Engineer: The site on this Trm112p-like protein mixes exposed backbone, greasy side chains and charges across strands, loops and helices. How does a nanobody cover the greasy parts without stranding the polar ones?

The target is: MYMTLDVLACPYCKDEGFPLKLYVIEKKKVKRKRPPKEKPYCELYCGYLGKYLKDVRDPPCEQCLDEEVVTGVLVCPKCGRWFPIIDGIPHMLPDELRNKEEDLKFLRKYKDLLPEEVLSGKPWGIK

The starting nanobody is: DVQLQASGGGSVQAGGSLRLSCVASQNISDFALMGWYRQVPGSQRERVALISNGNTDYAGSVEGRFTISRDNAKNSIYLQMNNLKPEDSAVYYCRAPNSSSYWGQGTQVTVSS

Computed backbone of the complex, before any changes:
Amino acid sequence: MYMTLDVLACPYCKDEGFPLKLYVIEKKKVKRKRPPKEKPYCELYCGYLGKYLKDVRDPPCEQCLDEEVVTGVLVCPKCGRWFPIIDGIPHMLPDELRNKEEDLKFLRKYKDLLPEEVLSGKPWGIK
Amino acid sequence: DVQLQASGGGSVQAGGSLRLSCVASQNISDFALMGWYRQVPGSQRERVALISNGNTDYAGSVEGRFTISRDNAKNSIYLQMNNLKPEDSAVYYCRAPNSSSYWGQGTQVTVSS
Repeated sequence: MYMTLDVLACPYCKDEGFPLKLYVIEKKKVKRKRPPKEKPYCELYCGYLGKYLKDVRDPPCEQCLDEEVVTGVLVCPKCGRWFPIIDGIPHMLPDELRNKEEDLKFLRKYKDLLPEEVLSGKPWGIK
Repeated sequence: DVQLQASGGGSVQAGGSLRLSCVASQNISDFALMGWYRQVPGSQRERVALISNGNTDYAGSVEGRFTISRDNAKNSIYLQMNNLKPEDSAVYYCRAPNSSSYWGQGTQVTVSS
């Protein structure tokens, strides 16, 4: 998930919806095969640190590869749309394909752990 | 069970500053998201600030005045509170997602006009 943020953008805002803001509610330790090349493995953005790589001297790629996001939320910095991460999968759906009842259920379940920009966000919130 | 202990509260005049600290019983590198919350007696607990993977979010009432920060080497998160107002008076708590329902004792902040 963290490395996916190097290439993942808002489906509406495209380049202006990059990088997506990441809030991680649940994570787990995982075993991954290390790439057969030198760090950093990302090109532009470190999703683990929430910083552009040009601003980071030694990104912690080993810690990043040892972790996986289970539950979280992505937020577009341009339009404020939120997208849930469920069972490690970011649900990057356009508004017309989203299920409002399920989205509101997610917001209520994690209400105390979600940022204000999500709870009052787009396409809908609970505030 | 993870225990989180907030400290650094006290009494200040309006316009003053305080810095709260939170220390965990486990290494905080085990958590991505952490946050500060506050509660006035008789009211529901209010989320004040969140931090996750370099991203921060604040309640509208504290934006521009409060700053959450994290230092994994010191096993701590902090809340810098500037330009304090009487309505900021509350018991402040810190929390992580995997922490149990145990909130700890918190730390009292009292701002007099």

Analyst: Every structure here, and every verdict on binding, is computed rather than measured. Numbering runs sequentially along each chain, with no antibody scheme.

Engineer: Round one edits the binder from S to N at position 29 and D to L at position 57. S29's backbone hydrogen-bonds to target K27. D57 rests on target Y23, P115 and E116, bonding to E116's backbone. Would binding get stronger?

Analyst: No, it is predicted to weaken sharply, and no reliable pose emerges. Leucine cannot make aspartate's side-chain hydrogen bonds, which may matter, but either edit could be responsible. The start remains the working design.

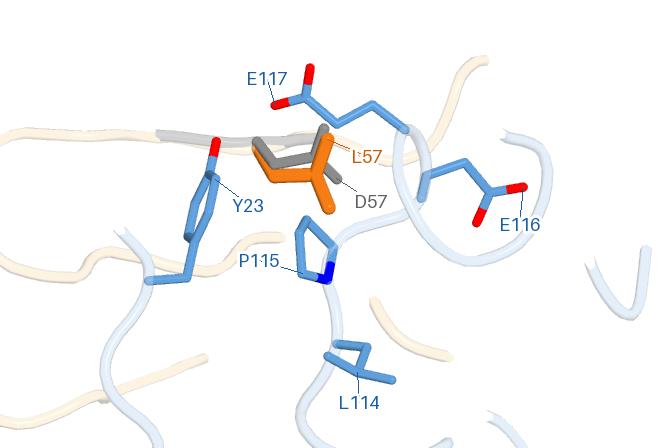
D to L at position 57, overlaid on the earlier pose near target Y23, P115 and E116, with the old side chain gray, the new one orange and target residues blue. Here and below, any dashes link polar atoms that lie close in one sampled model; the discussion ignores those that don't recur across predictions.

Engineer: Next, D to G at position 57 and Y to A at position 58. D57 has those same contacts, and Y58 only grazes target E116. Up, down or flat?

Analyst: Far down in the prediction, again without a trustworthy pose. Both rounds remove D57, suggesting that its fit against the target's P115 and E116 matters, though neither isolates it.

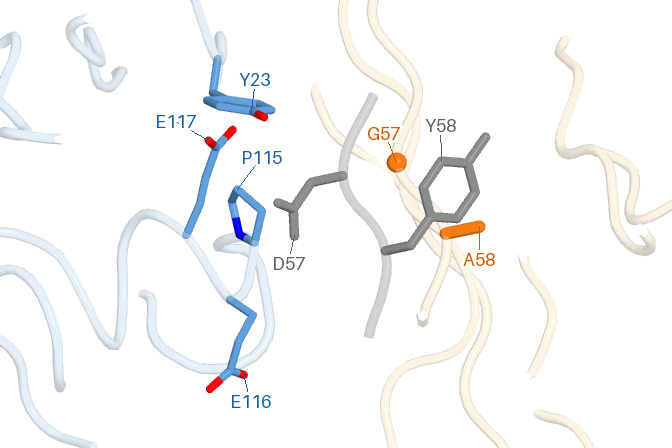
D to G at position 57 and Y to A at position 58, near target Y23, P115 and E116.

Engineer: Where does S to L at position 29 with P to K at position 97 stand? S29 has its backbone bond to target K27, and P97, in CDR3, lies against target L113.

Analyst: Ahead in predicted binding, so it becomes the working design. L29 keeps the backbone bond, while K97 retains L113 and bonds to target I25's backbone. Binder F31 gains a bond to K27 and A32 reaches I25 and E26, although binder L33 and N53 lose their earlier bonds. Replacing rigid proline may let the loops settle along the target strand, but the credit is shared.

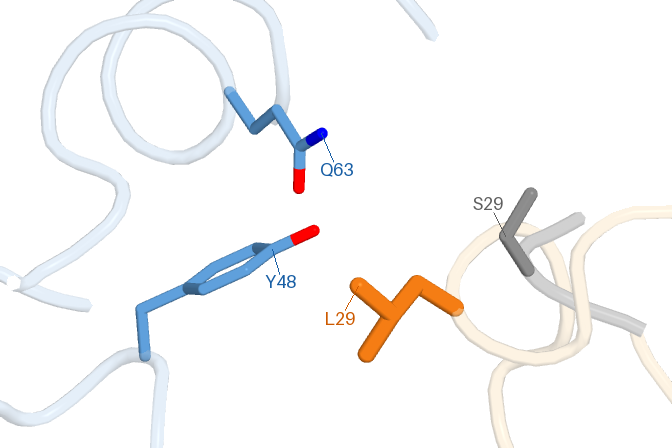
S to L at position 29, with target Y48 and Q63.

Engineer: What is the expected effect of L to M at position 33 and N to Y at position 53? L33 touches target L113. N53 now touches target L22 and bonds to G47's backbone.

Analyst: They are expected to diminish binding, so neither stays. M33 still meets L113. Y53 bonds to target Y2, K27 and E67 and lies against Y2, V24 and Y48, but binder F31 loses its bond to K27. The ring may gain its contacts by disturbing CDR1.

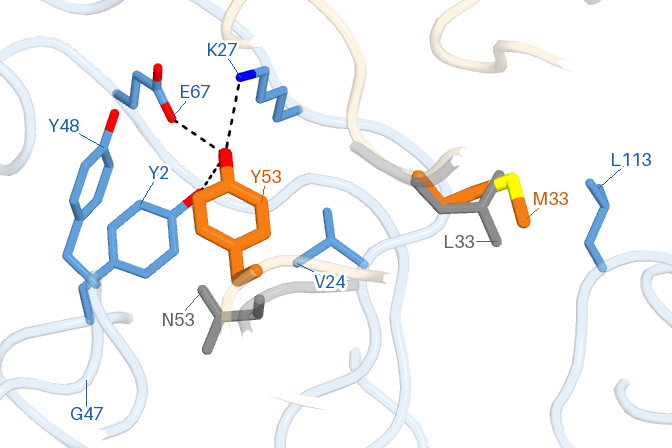
N to Y at position 53 and L to M at position 33, with target Y2, K27, Y48, E67 and L113.

Engineer: Characterise L to V at position 33, S to Y at position 52 and K to Y at position 97. L33 and K97 touch target L113, and K97 bonds to I25's backbone. S52 touches target Y23 and bonds to V24's backbone.

Analyst: Favourable: modelled binding improves, and the working design takes all three. V33 spans target I25 and L113. Y52 covers Y23 and I25 and bonds to L113's backbone. Y97 lies over I25, E26 and L113 and hydrogen-bonds to E26. Together they probably bury the greasy patch between strand and loop, while tyrosine's hydroxyl suits its polar rim.

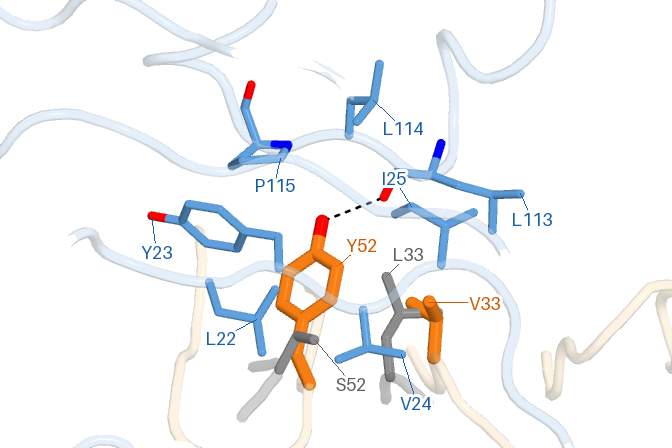
S to Y at position 52 and L to V at position 33, with target Y23, I25 and L113.

Engineer: Would D to E at position 30, T to P at position 56 and S to G at position 100 mature affinity? D30 forms a salt bridge with target K29, and the others have no lasting contact.

Analyst: No, predicted affinity stays about flat, and the working design is unchanged. E30 merely brushes target K27 and K29, while P56 and G100 still make no stable contact. The salt bridge seems dispensable, perhaps because water competes for those charges.

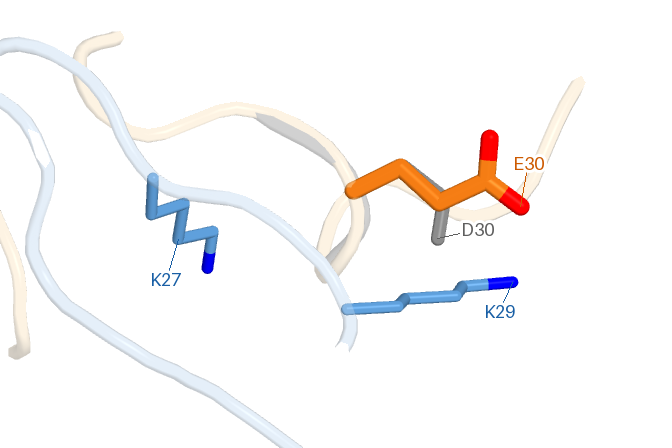
D to E at position 30, beside target K27 and K29.

Engineer: Suppose the binder carries L to Y at position 29 and A to I at position 32. L29's backbone bonds to target K27, and A32 nestles against V24 through K27. Does binding strengthen?

Analyst: No, computed binding is much weaker. Y29 now touches and bonds to target Y48, and I32 loses E26. Binder D30, F31 and V33 also lose their respective contacts with K29, K27 and I25. The extra bulk plausibly pushes CDR1 out of place.

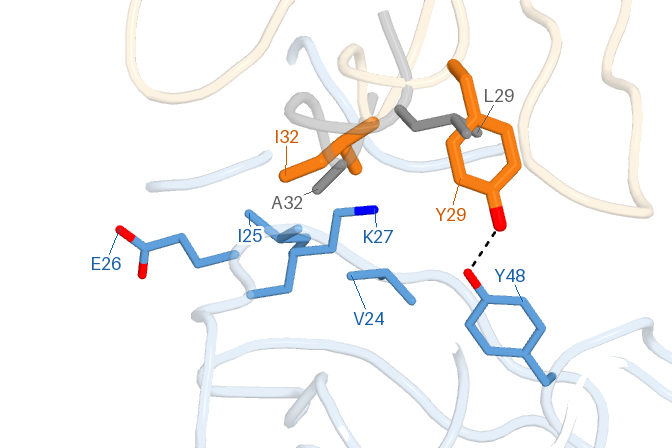
A to I at position 32 and L to Y at position 29, with target V24 through K27 and Y48.

Engineer: Now A to R at position 59 and N to Y at position 98. A59 has no regular contact, and N98 bonds to target K27's backbone. Up, down or flat?

Analyst: Down by a large predicted margin. R59 finds no partner, Y98 hardly reaches K27, and CDR1 loses contacts with target I25, E26 and K29. A small amide probably suits that backbone better than a ring, though R59 could act indirectly.

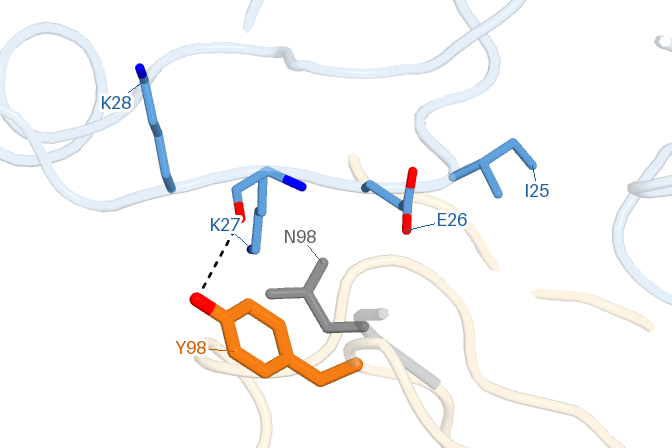
N to Y at position 98, beside target I25 through K28.

Engineer: Take A to S at position 32, L to V at position 50 and R to A at position 95. A32 sits on the target strand, while L50 and R95 touch target L113. Where does that variant stand?

Analyst: Far behind the working design in the prediction, with no dependable pose. Shortening two side chains may uncover L113, and serine adds polarity at a snug spot, but these effects cannot be separated.

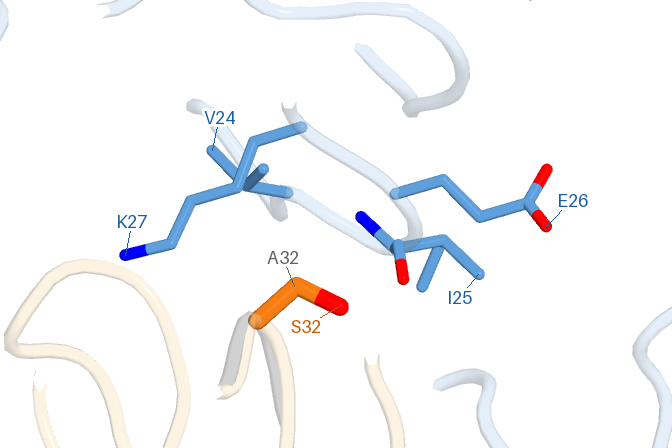
A to S at position 32, overlaid on the earlier pose beside target V24 through K27.

Engineer: What should I expect from N to F at position 53 and N to D at position 98? They bond to the backbones of target Y48 and K27, respectively.

Analyst: Expect diminished binding. F53 lies against target Y48 and L49, D98 scarcely touches K27, and both bonds vanish. Binder V33 also loses I25 and L113. Neither replacement has asparagine's side-chain hydrogen-bond donor, which may explain the decline.

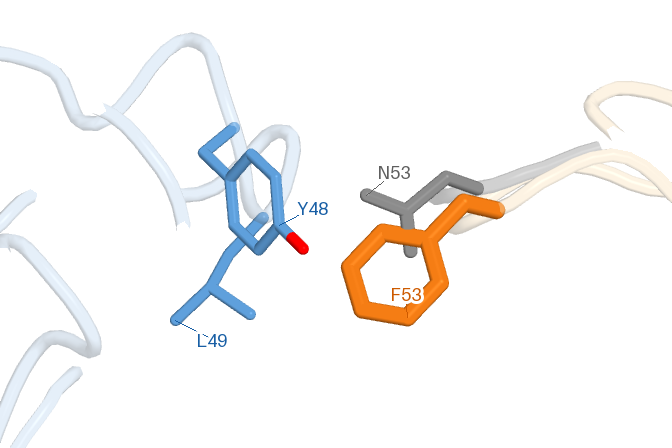
N to F at position 53, with target Y48 and L49.

Engineer: Characterise F to E at position 31 and A to E at position 32. F31's backbone bonds to target K27, and A32 contacts V24 through K27.

Analyst: Strongly unfavourable in the model, which cannot place the binder with confidence. Despite the nearby target lysines, E32 would probably force a long, charged side chain against V24, I25 and acidic E26. Losing the binder's F31 ring could also unsettle the loop.

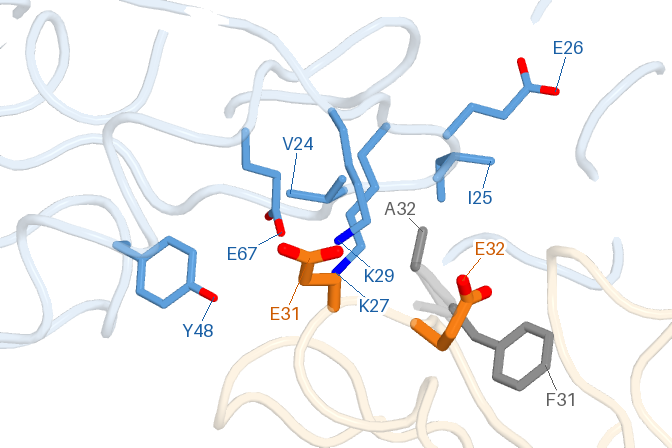
A to E at position 32 and F to E at position 31, overlaid on the earlier pose near target V24 through K27 and K29.

Engineer: Would L to Y at position 50 with S to D at position 99 mature affinity? L50 touches target L113, and S99 hydrogen-bonds to target E26.

Analyst: No, predicted affinity erodes severely, and the pose is uncertain. Aspartate would put a negative charge beside E26, and tyrosine may crowd L113. Either could suffice.

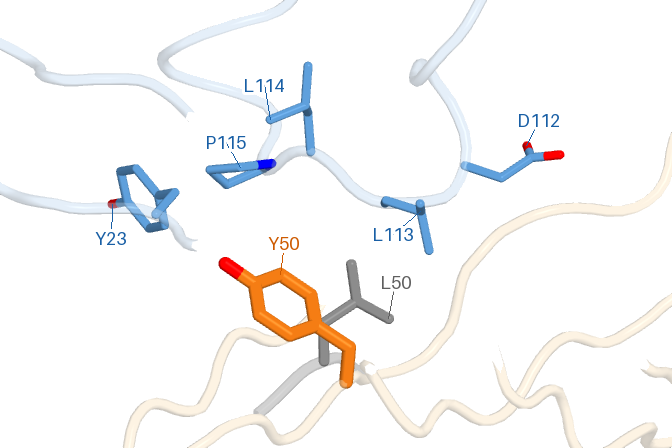
L to Y at position 50, with target Y23 and D112 through P115.

Engineer: With L to K at position 29 and S to T at position 99, would binding strengthen? L29's backbone bonds to target K27, and S99 bonds to E26.

Analyst: No, it is expected to weaken greatly, with no credible pose. The old contacts do not explain this, since lysine keeps a backbone and threonine a hydroxyl. Repulsion from the target's lysines or crowding by threonine's methyl is only a guess.

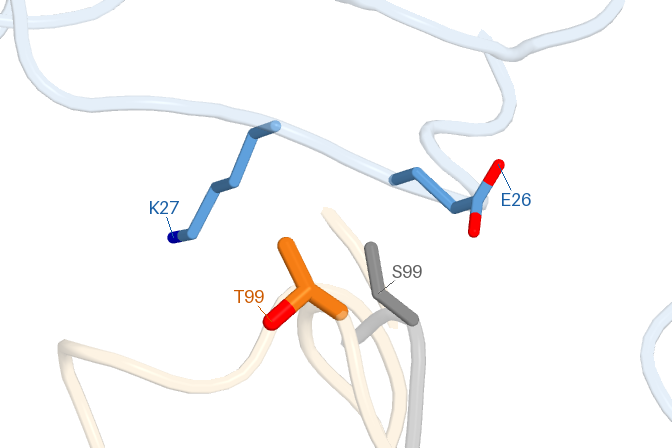
S to T at position 99, overlaid on the earlier pose beside target E26 and K27.

Engineer: Consider M to T at position 34 and Y to L at position 52. M34 has no persistent target contact. Y52 covers target Y23 and I25 and bonds to L113's backbone. Up, down or flat?

Analyst: Up in the prediction, and both enter the working design. L52 sits between target Y23 and P115, giving up the hydrogen bond, while T34 still has no lasting contact. Binder Y37 gains packing on D112 and L50 on L114. Binder N53 trades Y48's backbone for L22's, and F31 loses K27. Leucine may allow closer seating, although T34 could help from within the fold.

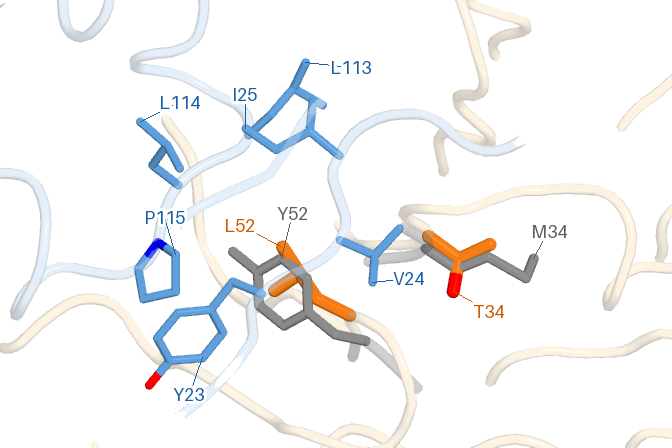
Y to L at position 52 and M to T at position 34, with target Y23, I25, L113 and P115.

Engineer: Where does V to L at position 33 with Y to G at position 97 stand? Both old residues touch target I25 and L113, and Y97 also lies on and bonds to E26.

Analyst: Far behind in modelled binding, with no settled pose. Earlier designs accommodate L33, so losing Y97's ring and hydroxyl is the likelier cause, though it is not isolated.

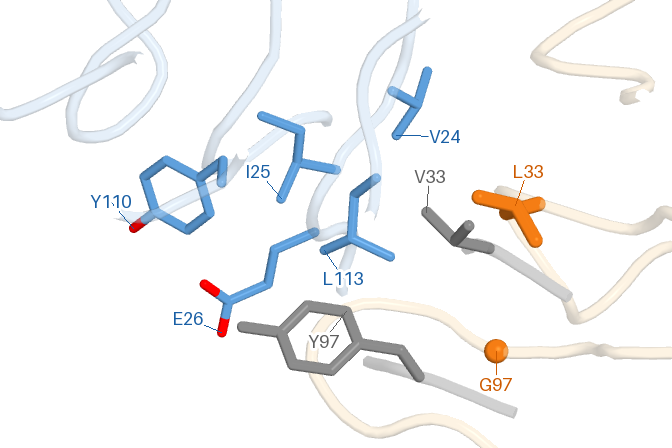
Y to G at position 97 and V to L at position 33, with target I25, E26 and L113.

Engineer: What is expected from A to G at position 32 and R to N at position 95? A32 lies along target V24 through K27, and R95 touches L113.

Analyst: Greatly diminished binding is expected. The binder shifts, leaving G32 skimming target T4, V7 and L8 and N95 without a partner. Binder Y37, R47 and L50 lose packing on D112, E116 and L114. Alanine's methyl and arginine's long stem may both help hold the pose.

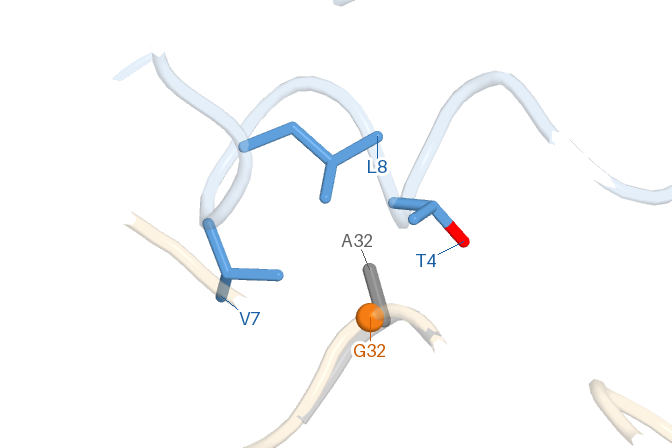
A to G at position 32, with the old binder overlaid on the new pose near target T4, V7 and L8.

Engineer: Which design comes out best overall?

Analyst: The working design from round fourteen, predicted to bind far better than the start, with a confidently modelled interface. It carries L29, V33, T34, L52 and Y97.

Its sequence is: DVQLQASGGGSVQAGGSLRLSCVASQNILDFAVTGWYRQVPGSQRERVALILNGNTDYAGSVEGRFTISRDNAKNSIYLQMNNLKPEDSAVYYCRAYNSSSYWGQGTQVTVSS

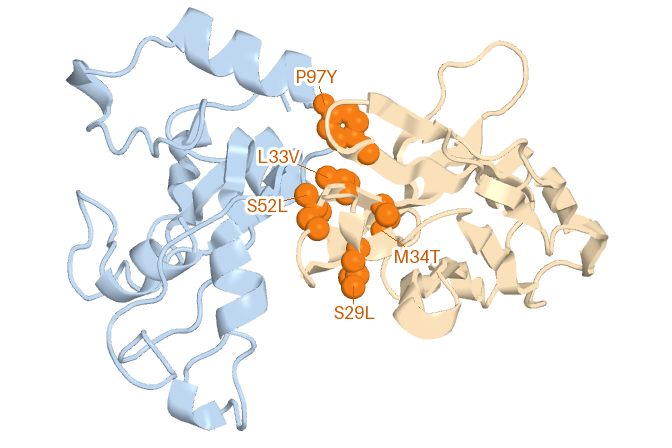
The whole final complex, with the target pale blue, the binder pale orange and side chains that differ from the start as orange spheres.

Engineer: What does this target want from a binder?

Analyst: The predictions favor nonpolar cover for the target's Y23, I25 and L113 through P115, supplied by binder V33, L50, L52, Y97 and R95's stem, with a compact A32 against the strand. Around that core they favor small polar residues: binder N53, N55, D57 and N98 bond to target backbone, while S99 joins Y97 in bonding to E26. From the framework, Y37 holds target D112 and R47 pairs with E116.

They disfavor rings at binder positions 53 and 98, acids facing target E26, replacing A32, D57 or L29, and trimming R95 or Y97. Every round combines edits, so these preferences for single positions remain inferences.